The target was 2,3,4,5-tetrahydropyridine-2,6-dicarboxylate N-acetyltransferase, represented by this sequence: MAQERFSNWQPPVFDERGMTKWMWMCQHRQNLKLGPLCDIGAFTYINAKEGVEIGERAQIGSHCSIYSVSTIDEKKGRVVIGKNARVGSHSVIMPGVSIGENAVVGAMSFVNADIPAGSVAVGCPARVIKKN

The starting design was a helical minibinder of 94 residues: GDEEVRRFLRAFRRMVDLRERVEKEQGVEAGFRVSMSVFASPELQREFGGLSADDQIYLDEAAHQVARDNPGKSRAELRELIFEAMEREFERRR

Backbone model:
């Protein structure tokens, strides 16, 4: 059970580049909202220019990319990752996406549409494959 | 099955190796952004498409736990710890 690890949770401290001691990074960190006990893996990149919210106890894997702005399709929009949601390693979350409470995004997924609460989504593009 | 997990693990290692090469040549921020170039690769997209959600979840949990338990490791050290954890969990479940 991961509860012992979370008993010592503290908000991240960022260096001048926006990097934390756990090797994840956030640009525009003034627009990042983190709920308590959320857990963000190493080498994850967050661009919060248009806002990113990561809910209580959400778990973001390593090497994820969370974009509130994208130069690929010129989209922008706040990203919301709900309470207890899990985003697997190497996943990409595109601007404007909401990932619902308790949802699970599998590793190496490309998420360009909302993922309903309690569901499991995988793939590129991510598709819901079962509901929790 | 086992073969889909092996393909996924090979693809995952190739992606991490690519991110490290890009980081070394172009800086850490460029390395962080490599994921989009991977999704532009039809070959790698095909390699990821056969892994079941349950398999993706347990492999990711192994990687997440090791990454969270080893703050301060170098990028190369953490990369290898992640691969080892994923491979160990795969072998444990076979």

The site combined strands and loops. Target V92, M108 and F110 formed a nonpolar patch under binder helix 3, while target H63 and H90 met helix 1. Binder helix 5 ran from target V104 into a polar region that included target S89, R86 and D39, and helix 6 rested on target F43.

All structures and binding outcomes described here were computed, and none was measured. Each trial was built on, and compared with, the best design up to that point, called the working design.

## Trial 1: A53->L

Binder A53, in helix 5, only grazed target V120 and V122. With A53->L, predicted affinity increased, and the mutation entered the working design. The leucine packed against target V104, suggesting that its longer side chain reached nonpolar surface that alanine could not cover.

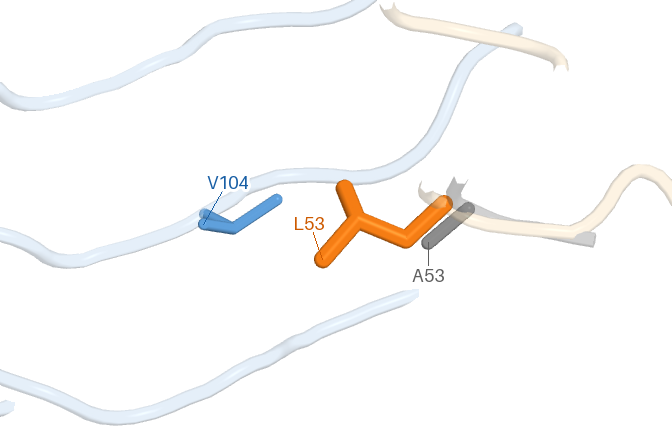
A53->L beside target V104, with the old binder laid onto the new pose, the old side chain gray, the new one orange and the target blue. Dashes in these pictures mark polar contacts in a single prediction; the description keeps to bonds found in a majority of the models.

## Trial 2: E61->Q

Binder E61 formed a salt bridge with target R86. Removing its charge through E61->Q was predicted to be neutral, and the working design stood. Glutamine held no steady target contact, so the glutamate's salt bridge apparently brought little net benefit, as is common for ion pairs exposed to water.

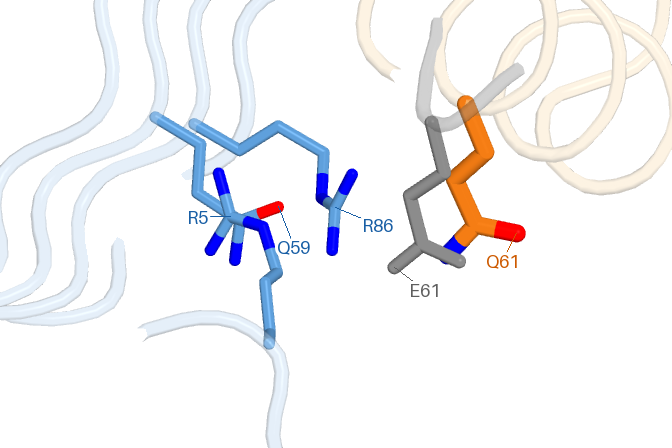
E61->Q with target R5, Q59 and R86.

## Trial 3: F39->L and E61->D

Binder F39 lay against target V92, M108, S109, F110 and C124, while binder E61 paired with target R86. Shortening both side chains was computed to be favorable, and both mutations were carried forward.

Leucine retained target V92 and F110. Aspartate kept the salt bridge and added a hydrogen bond to target Q59. The shorter acid may have fitted this polar region better, although the gain could not be assigned to either mutation alone.

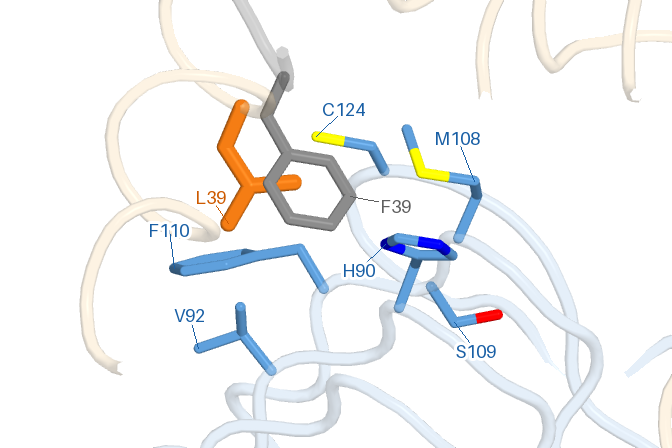
F39->L among target V92, M108, S109, F110 and C124.

## Trial 4: E29->N and R33->E

Binder E29 and R33 made only glancing contact with target Q27 and Y67, respectively. The predicted effect of mutating both was negative, and the pair was dropped. The new side chains touched the same partners just as lightly, so the contacts did not explain the loss.

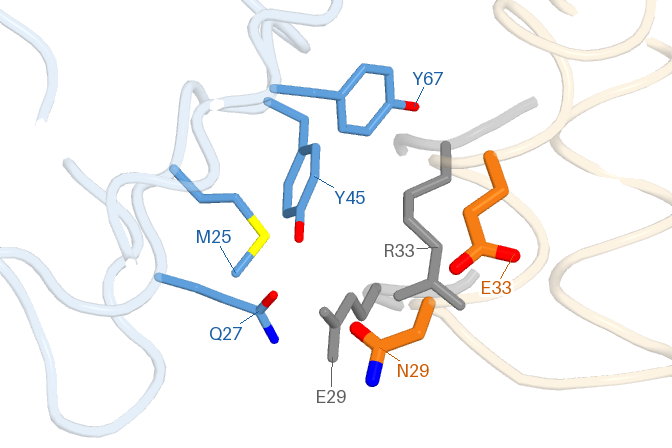
E29->N and R33->E near target M25, Q27, Y45 and Y67.

## Trial 5: M36->V

In helix 3, binder M36 rested against target Y67, I72 and V92. M36->V left predicted affinity about level and was not adopted. Valine gave up the tyrosine but kept the two aliphatic partners, so a smaller nonpolar residue seemed sufficient.

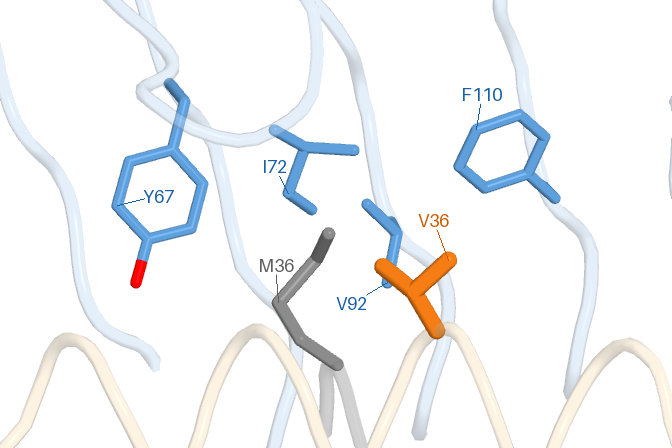
M36->V with target Y67, I72, V92 and F110.

## Trial 6: Q56->Y and R68->E

Binder Q56 lay against target G106 and A107 and hydrogen-bonded to the latter's backbone. Binder R68 touched target F6 and formed a salt bridge with target D39, close to target R5. The double mutation was predicted to be strongly deleterious and was discarded.

The variant could not be placed reliably on the target. Tyrosine may have been too bulky for the glutamine's position, and glutamate may have repelled target D39, but neither effect was isolated.

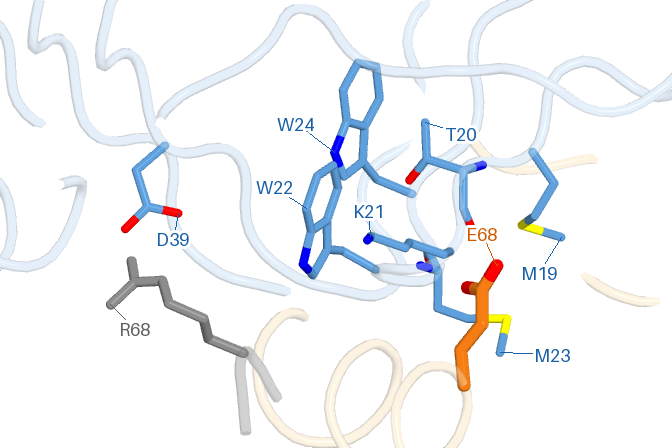
R68E, written here as R68->E, with the variant laid onto the earlier design's pose near target K21, W22, M23 and D39.

## Trial 7: R19->Q and R75->V

Binder R19 leaned on target H63, and binder R75 on target M23 and F43. Replacing both arginines was expected to hurt binding, so the working design kept them. Glutamine hydrogen-bonded to target H63 and valine retained both nonpolar partners, leaving no evident cause in the contacts.

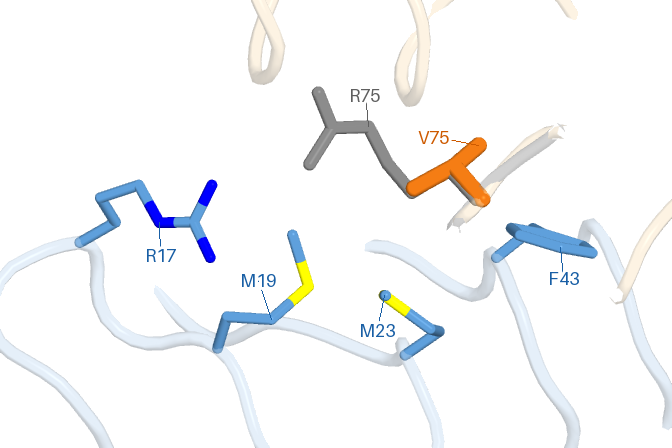
R75->V beside target R17, M19, M23 and F43.

## Trial 8: L78->G and R79->V

Binder L78 and R79 both met target F43, and the leucine also reached target M23. Together the mutations were computed to make little difference, and neither was retained. Glycine nearly lost contact, while valine stayed against target F43. The leucine's packing therefore seemed dispensable, though new contacts from binder helix 1 may have compensated.

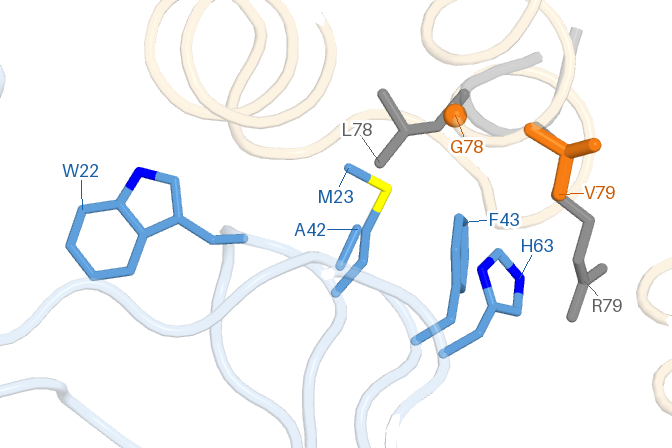
L78->G and R79->V with target W22, M23 and F43.

## Trial 9: F12->A and K73->L

Binder F12 sat against target H63 and H90, while binder K73, in a loop, brushed target M23. The predicted effect of this pair was neutral, leaving the working design unchanged. Alanine kept only target H90, and binder M15 gained contact with target M108. An aromatic ring at binder position 12 appeared unnecessary in this combination.

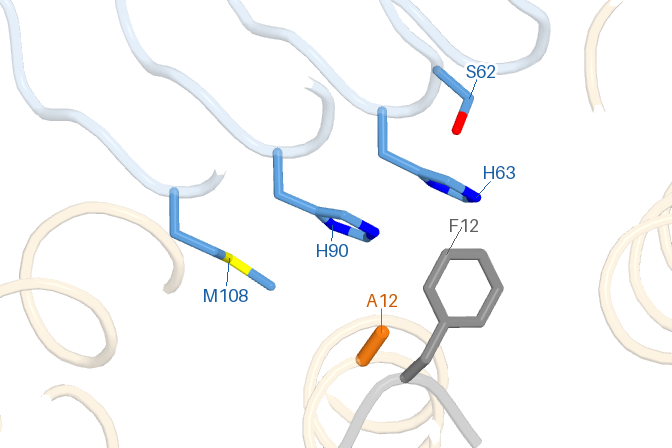
F12->A near target S62, H63, H90 and M108.

## Trial 10: R19->I

Binder R19, which packed against target H63, was next mutated alone. Predicted affinity hardly moved with R19->I, and arginine stayed. Isoleucine only skimmed the histidine, suggesting that this contact mattered little. That cast some suspicion on R75->V in trial 7, although glutamine and isoleucine need not behave alike.

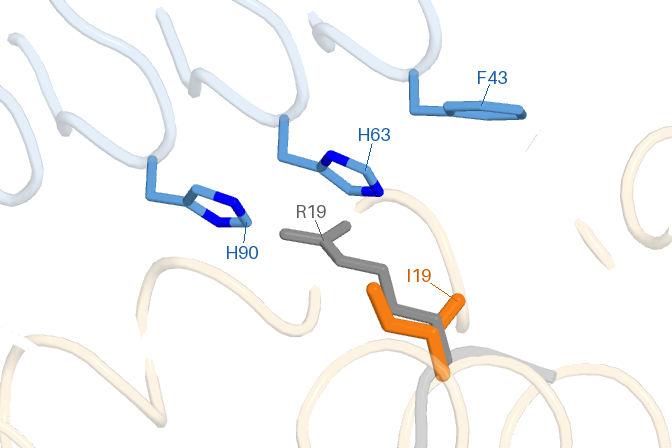
R19->I with target F43, H63 and H90.

## Trial 11: F32->W

Binder F32, in helix 2, contacted target M25 and Y45. Enlarging its ring through F32->W was expected neither to help nor to hurt, and the mutation was set aside. Tryptophan kept only target Y45, so its extra surface apparently found nothing useful to cover.

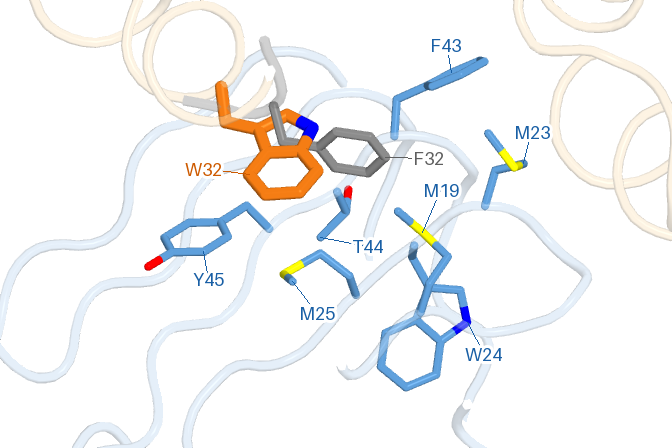
F32->W among target M19, M23, M25, F43 and Y45.

## Trial 12: I57->S and L78->F

Binder I57 lay along target R86, and binder L78 against target M23 and F43. These mutations were computed to be unfavorable and were not kept.

Phenylalanine added target W22 to its partners, but serine scarcely reached target R86, and binder L53 came away from target V104. Weaker packing along helix 5 plausibly outweighed the new contact, though the larger ring may have carried its own cost.

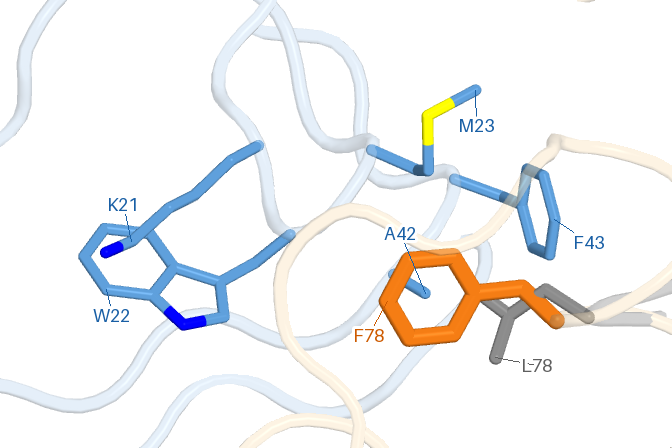
L78->F beside target W22, M23 and F43.

## Trial 13: R75->F and I82->L

Binder R75 spanned target M23 and F43, and binder I82 also touched the latter. Predicted affinity decreased when both were mutated, and the working design stood. Both new residues met target F43, but binder position 75 lost target M23. Since valine had kept that contact in another unfavorable pair, arginine's length or charge may have mattered more than the contact itself.

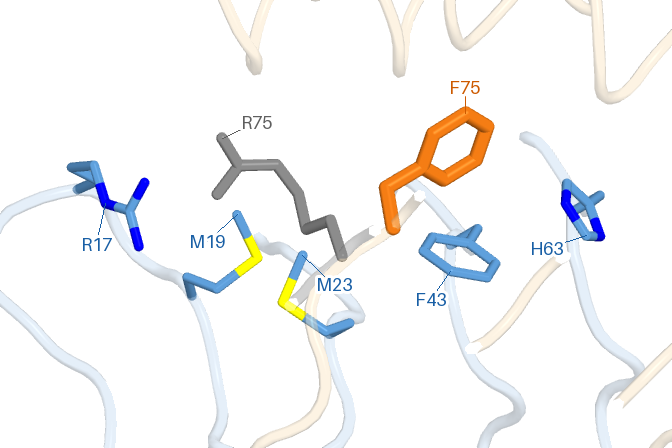
R75->F with target R17, M19, M23 and F43.

## Trial 14: L39->M and L53->A

Binder L39 covered target V92 and F110, and binder L53 covered target V104 and V120. The pair of mutations was predicted to be deleterious, so both leucines remained.

Methionine left target V92 and lay against target M108, S109, F110 and C124, while alanine lost target V104. Reversing the gain of trial 1 was a likely cause, with the methionine's share unresolved.

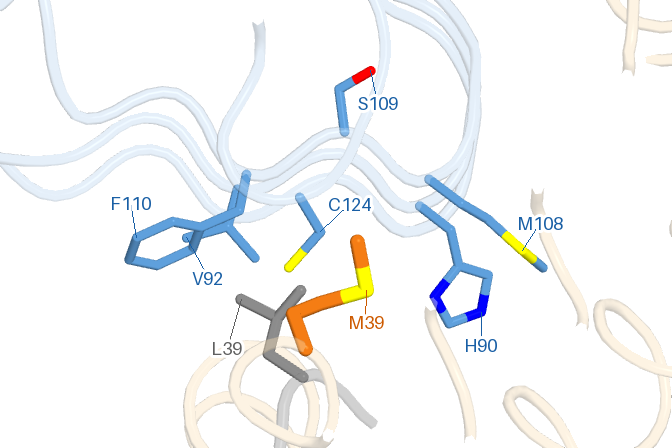
L39->M among target V92, M108, S109, F110 and C124.

## Trial 15: F12->M and R75->D

Binder F12 contacted target H63 and H90, and binder R75 contacted target M23 and F43. The predicted effect of the two mutations was strongly negative, and they were discarded.

No dependable model of the complex emerged. Because alanine had been tolerated at binder position 12, aspartate was the likelier cause: a short, charged side chain would replace arginine's long aliphatic stem poorly on a nonpolar surface.

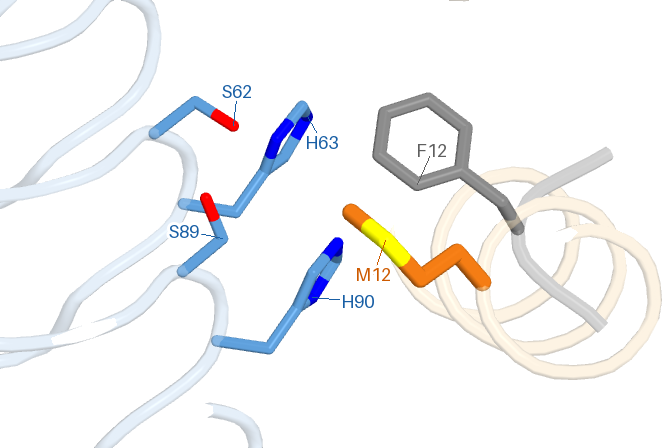
F12->M near target S62, H63, S89 and H90.

## Trial 16: F8->Y and A40->R

Binder F8 just reached target S89, and binder A40 had no steady partner. With both mutations, predicted affinity increased greatly, and the variant became the working design.

Tyrosine settled against target A107, while arginine only brushed target C124. Elsewhere, binder M15 and L44 gained contact with target M108, and binder R33 with target Y67. The benefit may have come from better seating of the wider interface, and neither mutation could be credited alone.

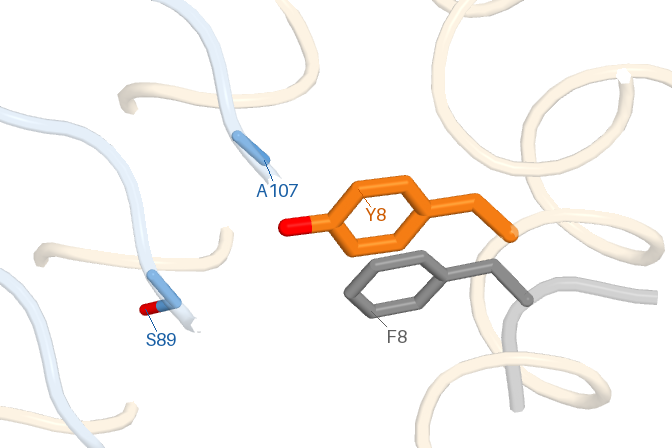
F8->Y with target S89 and A107.

## Trial 17: L44->I

Binder L44, in helix 4, now rested on target M108. L44->I was expected to hurt binding and was not adopted. Isoleucine made no steady target contact, and binder E29 lost its hydrogen bond to target Y45. The two side chains are isomers, so branching nearer the backbone probably spoiled the fit.

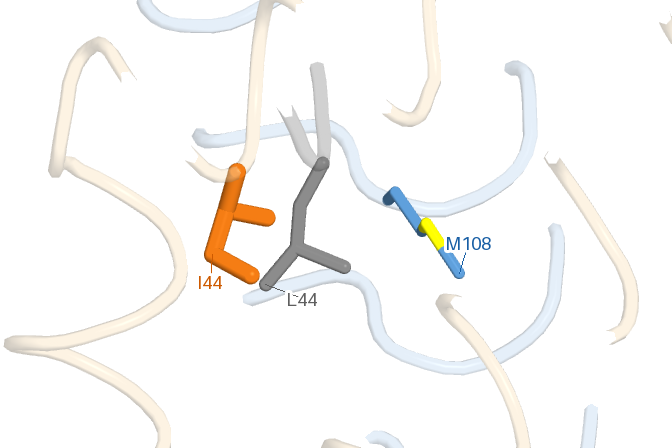
L44->I beside target M108.

## The resulting design

The best design came from trial 16. It carried F8->Y, F39->L, A40->R, A53->L and E61->D, and its predicted binding was far better than that of the start.

Its sequence was: GDEEVRRYLRAFRRMVDLRERVEKEQGVEAGFRVSMSVLRSPELQREFGGLSLDDQIYLDDAAHQVARDNPGKSRAELRELIFEAMEREFERRR

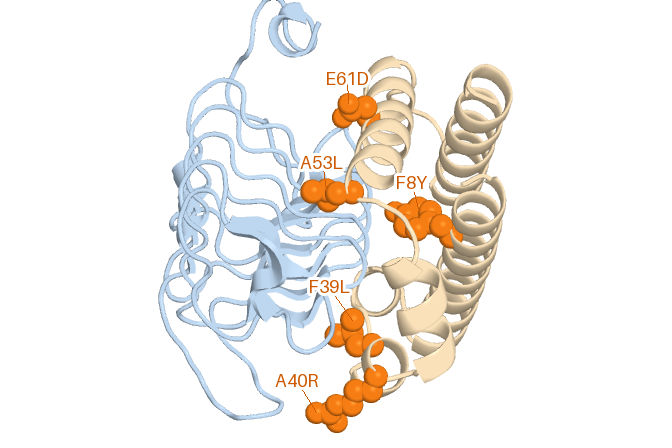
The whole final complex, with the target pale blue, the binder pale orange and the side chains that differ from the start as orange spheres.

The predictions favored nonpolar side chains of suitable reach and shape, most clearly binder L53 against target V104 and binder L44 against target M108. Binder L39 on the nonpolar patch was favored together with D61 beside target Q59 and R86, and binder Y8 together with R40. In the polar region, the best model retained binder Q56 against the backbone of target A107, binder D60 at target S89, and binder H64 and R68 at target D39, although D60 and H64 were never varied.

Binder positions 12, 19, 32 and 36 tolerated some substitution without predicted gain. The predictions disfavored replacing binder Q56 and R68 with a bulky ring and an acid, shrinking binder L53 or I57, and removing binder R75 from target M23 and F43, especially for an acid. Each of those warnings rested on paired mutations.